User: A leucine on a helix, with a glutamate one turn before it and a glutamine one turn after, marks this site on a phosducin domain-containing protein from land plants. The binder is a nanobody.

Target sequence: MREATRVVRFGSVVPISGSDFVREVSQAPADVWVVVLLYKDGIQECGILLGCLEELARRYPATKFVKIISTDCIPNYPDRNLPTVLVYNNSAVKATYLGLHQFGLRKCTPEAVALALCQSDPVLT

Starting nanobody: DVQLQASGGGSVQAGGSLRLSCVASQNFSSREIMGWYRQVPGSQRERVALIYNDVTNYAGSVEGRFTISRDNAKNSIYLQMNNLKPEDSAVYYCRALTSWAYWGQGTQVTVSS

Predicted starting complex, target first:
Amino acid sequence: MREATRVVRFGSVVPISGSDFVREVSQAPADVWVVVLLYKDGIQECGILLGCLEELARRYPATKFVKIISTDCIPNYPDRNLPTVLVYNNSAVKATYLGLHQFGLRKCTPEAVALALCQSDPVLT
Amino acid sequence: DVQLQASGGGSVQAGGSLRLSCVASQNFSSREIMGWYRQVPGSQRERVALIYNDVTNYAGSVEGRFTISRDNAKNSIYLQMNNLKPEDSAVYYCRALTSWAYWGQGTQVTVSS
């Protein structure tokens, strides 16, 4: 364990554009975990997951949460993959989650999302 | 900072059971995610089980055999290990995943065939 102090930096899910992605996600500091939601307005499952992520952003303000309209991130990204979550750290994708079922088929809760995000890496802090 | 101490390890024959305990030096937050990890010499620590409120997550190798639980009144989490196999032999550690918790002392589990 190398980290004895953390800095509270965030606290909400911040909307970004495609032109912001490199600065906000890829170039985030190496000690910051970034959770990226690819979404579209009007897709109910995206709204469900976003509600969970907004709660987690409040609970874990040292983790950076952003959202981006899916086709602004990846041209022609298929709606069937939405919601998609990418986890970045140190300029690299650490995890990819396709679809709400990755977080709980019929009961997507902040707790279920948190455990899925943290199963391999210490994403929430 | 929260300090964590795991206990309850020991030697047992394959097929046996053990119950590990992990006590925190301070009350954990309701937002804390707790977990059990294990490590054999020469390997990295691997996740065994996580708990957040009443939601749990298990490594595939232990699902159905191990049960994590939490008792907030005692500042403790537990790992009930049933149907133990030799490959479960390791030092077991507990951790708070979202705070600046230091890895506590581990507890040795040895499963003989």
């Amino acid at each position: 364990m190398r980290e004895a102090t953390r800095v509270v930096r965030f606290g909400s899910v911040v909307p970004i554009s495609g032109s912001d992605f490199v600065r906000e996600v890829s170039q985030a500091p190496a000690d910051v975990w970034v959770v990226v939601l690819l979404y579209k307005d009007g897709i109910q499952e995206c709204g469900i997951l976003l509600g969970c992520l907004e709660e987690l952003a409040r609970r874990y303000p040292a983790t950076k949460f952003v959202k981006i309209i899916s086709t602004d991130c990846i041209p022609n990204y298929p709606d069937r993959n939405l919601p998609t979550v990418l986890v970045y750290n140190n300029s690299a994708v650490k995890a990819t989650y396709l679809g709400l079922h990755q977080f709980g088929l019929r009961k997507c809760t902040p707790e279920a999302v948190a455990l899925a995000l943290c199963q391999s890496d210490p994403v929430l802090t | 900072d929260v300090q964590l101490q795991a206990s309850g390890g020991g030697s047992v024959q394959a097929g046996g059971s053990l119950r590990l305990s992990c006590v925190a030096s301070q009350n954990f937050s309701s937002r804390e995610i707790m977990g059990w990890y294990r490590q054999v010499p020469g390997s990295q620590r691997e996740r065994v089980a996580l708990i957040y409120n009443d939601v749990t997550n298990y490594a595939g190798s232990v699902e159905g055999r191990f049960t994590i639980s939490r008792d907030n009144a005692k500042n403790s989490i537990y790992l009930q290990m049933n149907n133990l196999k030799p490959e479960d032999s390791a030092v077991y550690y507990c951790r708070a995943l979202t705070s600046w918790a230091y890895w506590g002392q581990g507890t040795q589990v040895t499963v003989s065939s």

How do they meet?

Model: All structures and binding effects here are inferred by computation, not observed. Numbering runs sequentially along each chain, without an antibody scheme. That leucine is the target's Leu115, between Glu111 and Gln119, and the nanobody's CDR2 covers it. CDR1 reaches the target's Arg59 and Tyr60, while CDR3 lies against its Tyr60, Leu124 and Glu3. This design is the reference until a mutation betters it.

User: What does aspartate in place of the binder's Asn57, in CDR2, do?

Model: It is predicted to impair binding severely. Asn57 rests on the target's Leu115, and the variant has no reliable pose. Aspartate has nearly the same shape, so the likely cost is a negative charge beside a hydrophobic side chain.

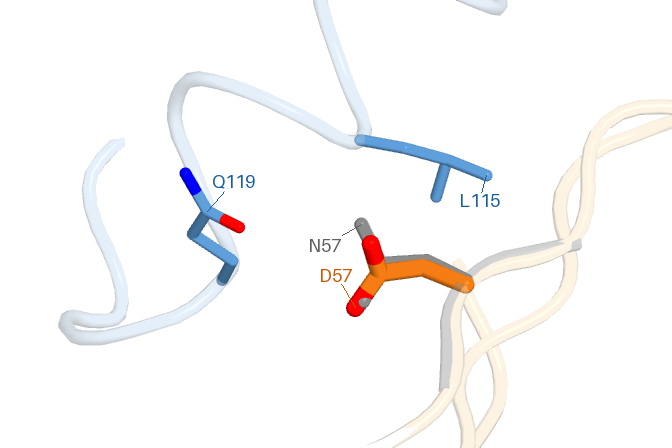
Aspartate in place of Asn57, superimposed near the target's Leu115 and Gln119, with the old side chain gray, the new one orange and target residues blue. The close-ups each come from a single predicted structure, whose polar contacts are dashed; the text goes by what most predictions agree on, which may be fewer bonds.

User: And phenylalanine in place of Tyr52, also in CDR2?

Model: Predicted affinity is lower. Tyr52 hydrogen-bonds to the target's Arg59 and Tyr60 while packing against Glu111, Ala114 and Leu115. Phenylalanine keeps the packing but loses the hydrogen bonds, which points to the hydroxyl as a real contributor.

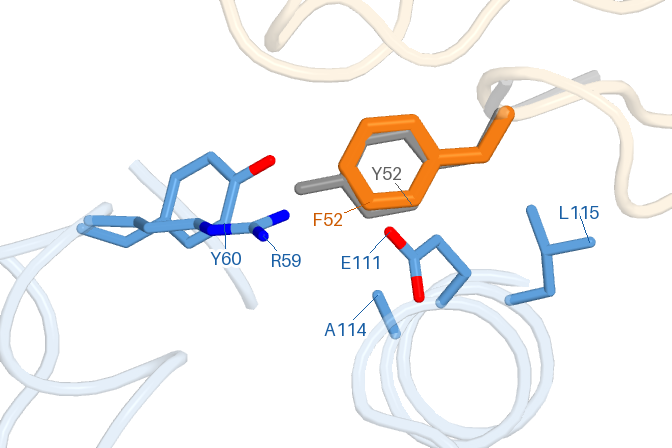
Phenylalanine in place of Tyr52, with the target's Arg59, Tyr60, Glu111, Ala114 and Leu115.

User: What about tryptophan in place of Asn57?

Model: The modelled interface deteriorates sharply. Where asparagine lies against the target's Leu115, tryptophan leaves the nanobody without a dependable placement. Taken with aspartate, this suggests a position that suits a small, neutral side chain.

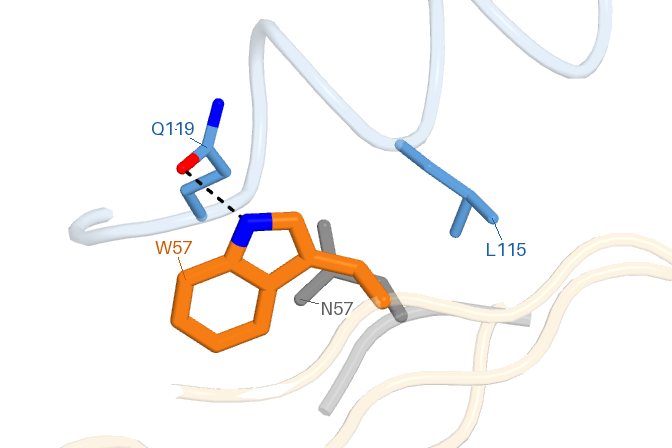
Tryptophan in place of Asn57, near the target's Leu115 and Gln119.

User: How does methionine in place of Glu32, in CDR1, fare?

Model: Predicted affinity drops. Neither side chain touches the target consistently, so contacts do not explain the result. The glutamate may matter indirectly, through the shape or charge of its loop.

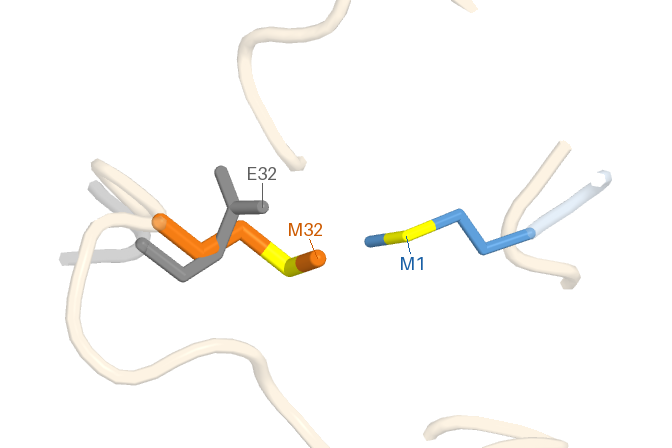
Methionine in place of Glu32, with the target's Met1.

User: Next in CDR1, lysine in place of Ile33?

Model: This mutation is predicted to impair binding greatly. Ile33 sits on the target's Ala114, Leu115 and Cys118, a nonpolar face of the helix, and with lysine no trustworthy pose emerges. Burying a charge there would probably mean stripping away its water with nothing to compensate.

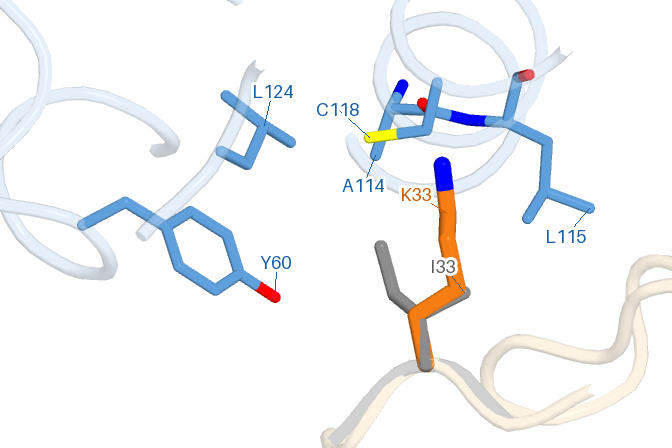
Lysine in place of Ile33, superimposed near the target's Tyr60, Ala114, Leu115, Cys118 and Leu124.

User: In CDR3, what comes of tryptophan in place of Thr98?

Model: Predicted affinity is far lower. Threonine nestles against the target's Tyr60 and Leu124, whereas the tryptophan variant finds no convincing way to dock. The double ring may be too large for that space.

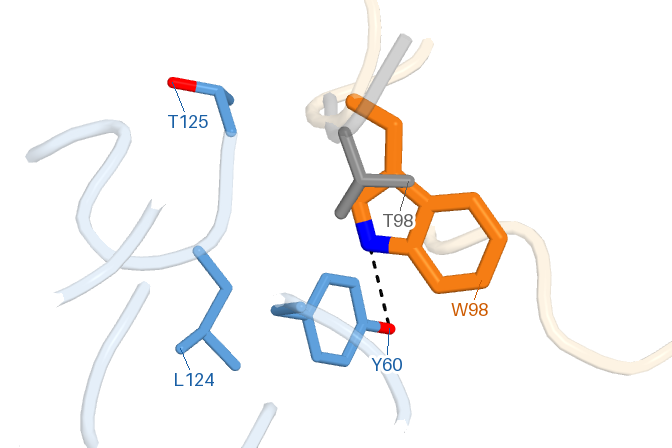
Tryptophan in place of Thr98, with the target's Tyr60, Leu124 and Thr125.

User: And asparagine in place of Arg31, in CDR1?

Model: The modelled interface improves greatly, and this design becomes the reference. Both residues pack against the target's Arg59 and Tyr60 and form a backbone hydrogen bond to Tyr60, so no new contact accounts for the gain. A plausible reading is that asparagine keeps the fit while removing a positive charge from beside Arg59.

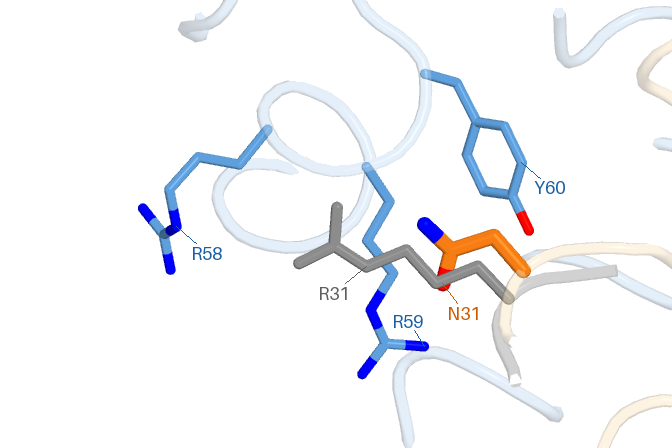
Asparagine in place of Arg31, with the target's Arg58, Arg59 and Tyr60.

User: With Asn31 carried forward, what does arginine in place of Asn53, in CDR2, do?

Model: Predicted affinity is higher, so the reference now holds Asn31 and Arg53. Asn53 packs against the target's Glu111 and hydrogen-bonds to it; arginine keeps the packing and forms a salt bridge. It also comes close to the like charge of the target's Arg59, but attraction to the glutamate appears to outweigh that.

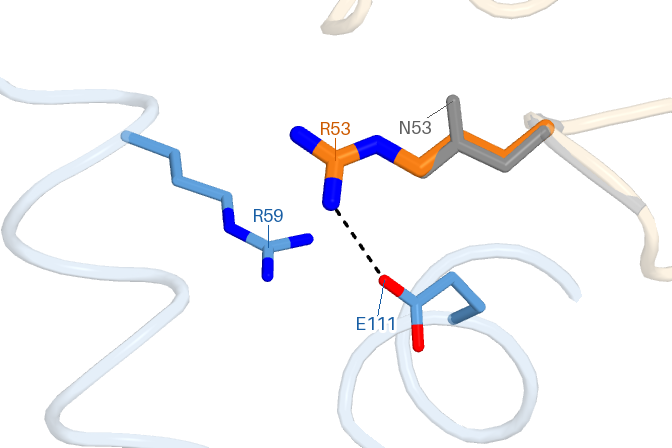
Arginine in place of Asn53, with the target's Arg59 and Glu111.

User: What about phenylalanine in place of Leu97, in CDR3?

Model: The modelled interface deteriorates badly. Leucine only grazes the target's Cys118, Pro122 and Leu124, while phenylalanine presses against Cys118 and Pro122. The binder's Ile33 gains contact with Leu124 and its Trp100 with Pro122, but its Thr98 comes away from Tyr60 and Leu124. The ring seems to buy new packing at the expense of a more useful arrangement.

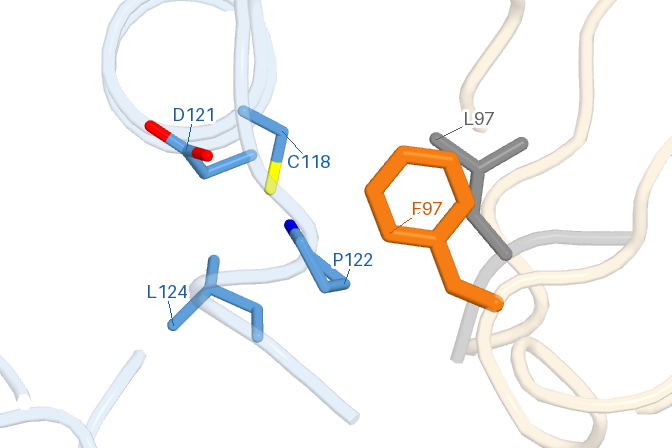
Phenylalanine in place of Leu97, with the target's Cys118, Asp121, Pro122 and Leu124.

User: And glycine in place of Thr98?

Model: Predicted affinity falls steeply. Threonine's packing on the target's Tyr60 and Leu124 disappears, and glycine makes no lasting contact. It may also loosen the loop. With the tryptophan result, this suggests the position needs a side chain of modest size.

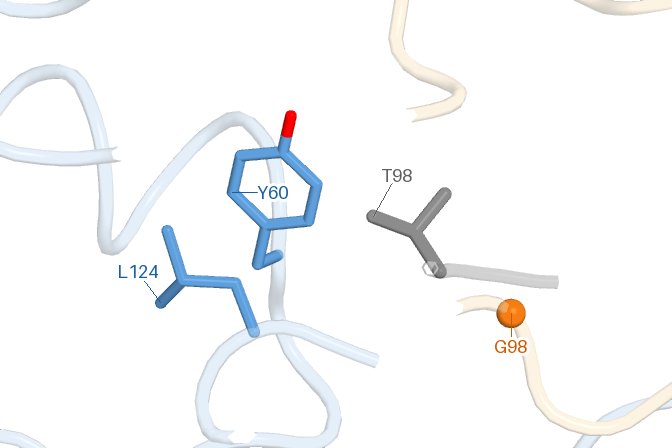
Glycine in place of Thr98, with the target's Tyr60 and Leu124.

User: How does alanine in place of Glu32 turn out?

Model: It is predicted to impair binding heavily. Position 32 stays off the target either way, yet the binder's Thr98 loses its hold on the target's Tyr60 and Leu124. Since methionine is also unfavorable, the glutamate may help organize the binding loops, though contacts do not show how.

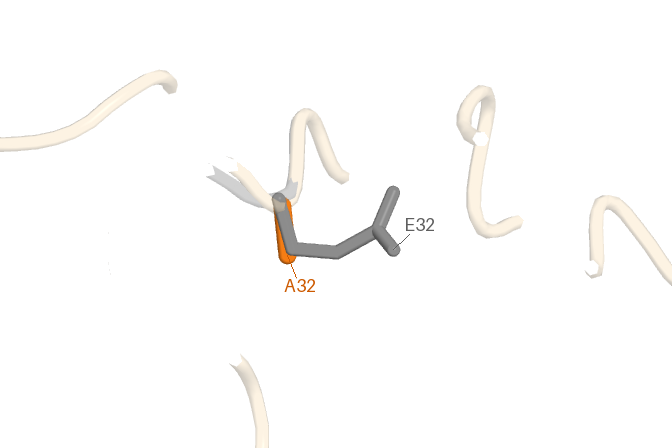
Alanine in place of Glu32, with no target residue near enough to draw.

User: What follows from arginine in place of Ser99, in CDR3?

Model: Predicted affinity is much lower. Neither serine nor arginine has a stable contact with the target, and the contacts leave this large loss unexplained.

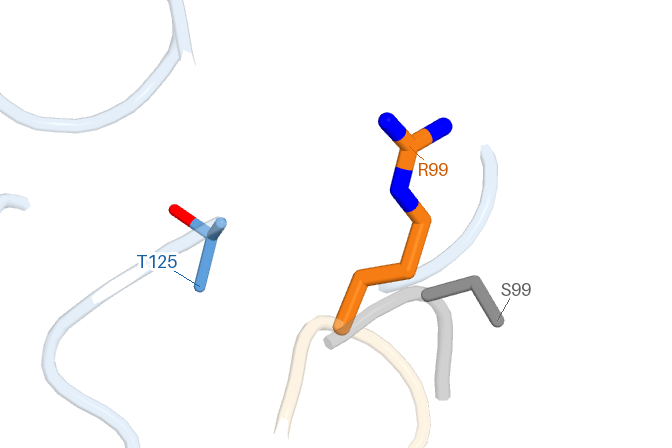
Arginine in place of Ser99, with the target's Thr125.

User: And glycine in place of its neighbor Trp100?

Model: The modelled interface holds about level, and the reference stays. Tryptophan leans on the target's Glu3, near the start of the chain, and glycine gives that up. Even a large aromatic side chain can apparently add little when its partner is a peripheral, polar residue.

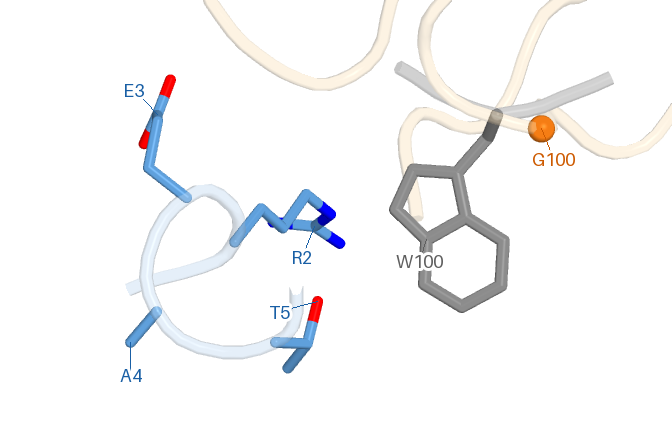
Glycine in place of Trp100, with the target's Arg2, Glu3, Ala4 and Thr5.

User: What does lysine in place of Arg53 do?

Model: Predicted affinity is essentially unchanged, so arginine remains. Lysine still packs on the target's Glu111 and sits near Arg59, but it lacks the salt bridge. The advantage over asparagine may therefore come from a long, positive side chain near the glutamate, more than from that particular bond.

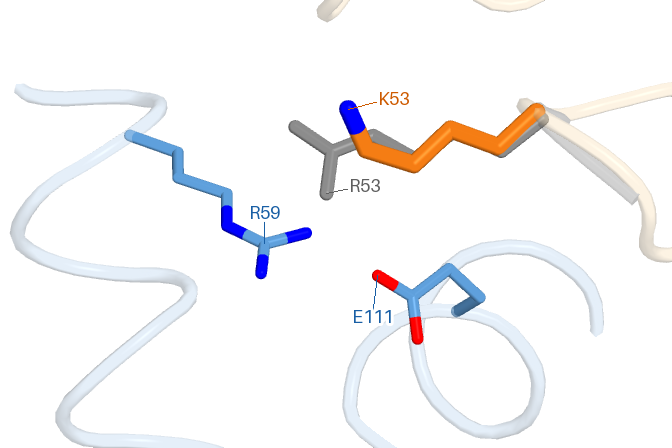
Lysine in place of Arg53, with the target's Arg59 and Glu111.

User: How about tryptophan in place of Thr56, in CDR2?

Model: It is predicted to leave binding much as it is, and is not carried forward. Both side chains merely brush the target's Leu115, so the extra bulk probably points toward solvent. The binder's Asn57 loses its contact with Leu115 at no evident cost, which suggests that aspartate and tryptophan at position 57 do more than remove a contact.

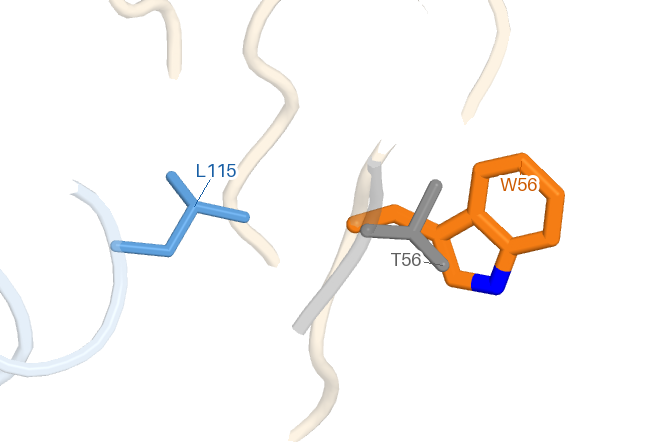
Tryptophan in place of Thr56, with the target's Leu115.

User: And lysine in place of Tyr52?

Model: The modelled interface deteriorates drastically. Tyrosine bridges the target's Arg59 and Tyr60 on one side and Glu111, Ala114 and Leu115 on the other, and lysine yields no credible pose. Phenylalanine costs less, so both ring and hydroxyl appear to count, and a positive charge near Arg59 may add to the damage.

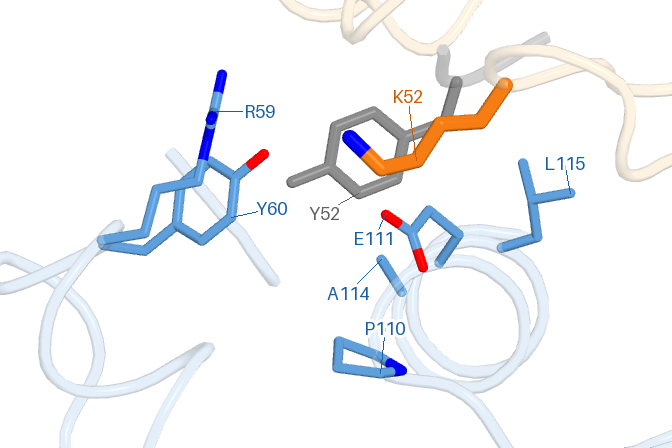
Lysine in place of Tyr52, with the target's Arg59, Tyr60, Pro110, Glu111, Ala114 and Leu115.

User: What happens with tyrosine in place of Thr98?

Model: Predicted affinity is lower. Tyrosine keeps contact with the target's Tyr60 but trades Leu124 for Thr125, and the binder's Asn31 gains a hydrogen bond to the backbone of the target's Arg59. A single ring can evidently be accommodated, yet compact threonine seems to fit against Tyr60 and Leu124 better than any replacement tried.

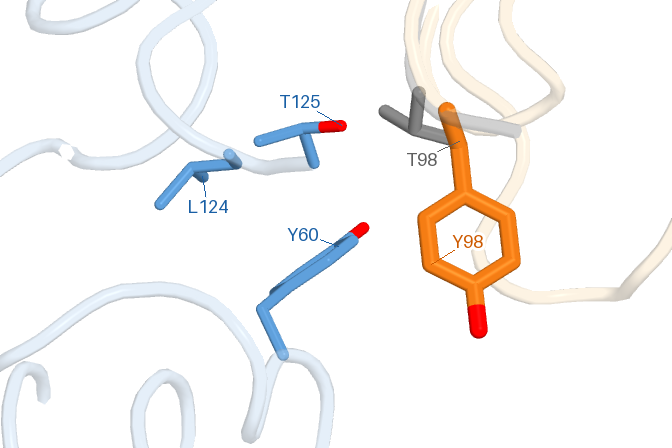
Tyrosine in place of Thr98, with the target's Tyr60, Leu124 and Thr125.

User: And tryptophan in place of Leu50, in CDR2?

Model: This is predicted to impair binding severely. Leucine packs on the target's Leu115, but the variant adopts a different pose, with tryptophan against the target's Pro78. The likely cause is that the larger side chain cannot fit over the helix.

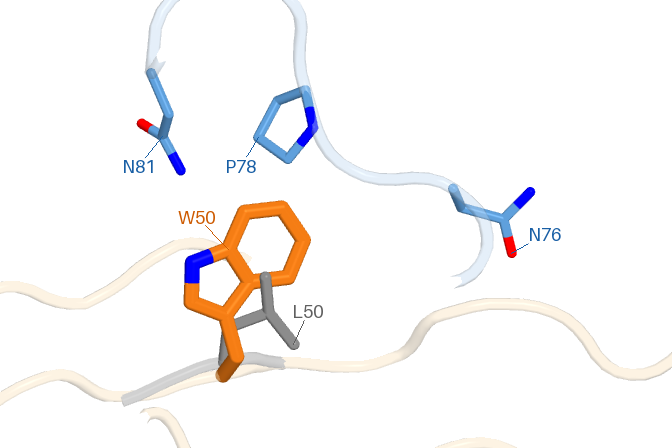
Tryptophan in place of Leu50, with the designs superimposed and the target's Asn76, Pro78 and Asn81 drawn.

User: Which design comes out best overall?

Model: The one with asparagine in place of Arg31 and arginine in place of Asn53. Its predicted affinity is far higher than the starting design's, and its interface is modelled with confidence.

Final nanobody: DVQLQASGGGSVQAGGSLRLSCVASQNFSSNEIMGWYRQVPGSQRERVALIYRDVTNYAGSVEGRFTISRDNAKNSIYLQMNNLKPEDSAVYYCRALTSWAYWGQGTQVTVSS

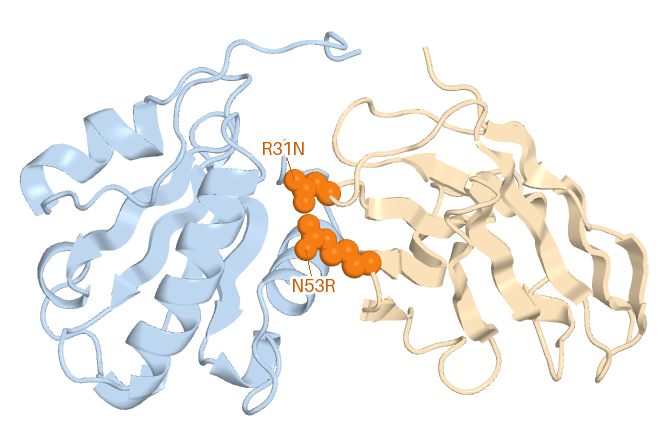
The whole final complex, with the target pale blue, the binder pale orange and the mutated side chains Asn31 and Arg53 as orange spheres.

User: So what does this target want from a binder?

Model: The predictions favor close, uncharged packing over the target's Leu115, supplied by the binder's Leu50, Tyr52, Val55 and Asn57. Tyr52 is central, offering a ring to the helix and a hydroxyl to the target's Arg59 and Tyr60. Beside those residues, neutral asparagine is preferred to arginine at binder position 31, while arginine or lysine at 53 suits the target's Glu111. Compact Thr98 fits against the target's Tyr60 and Leu124. The framework's Arg47 hydrogen-bonds to the backbone of the target's Gln119, though no trial tests its worth.

They also favor keeping the binder's Ile33 and Leu97, along with Glu32 and Ser99, which seem to matter without steady target contact. Positions 56 and 100 look more forgiving. The things to avoid are lysine at 33 or 52, aspartate at 57, large rings at 50, 57, 97 or 98, and loss of the side chain at 98.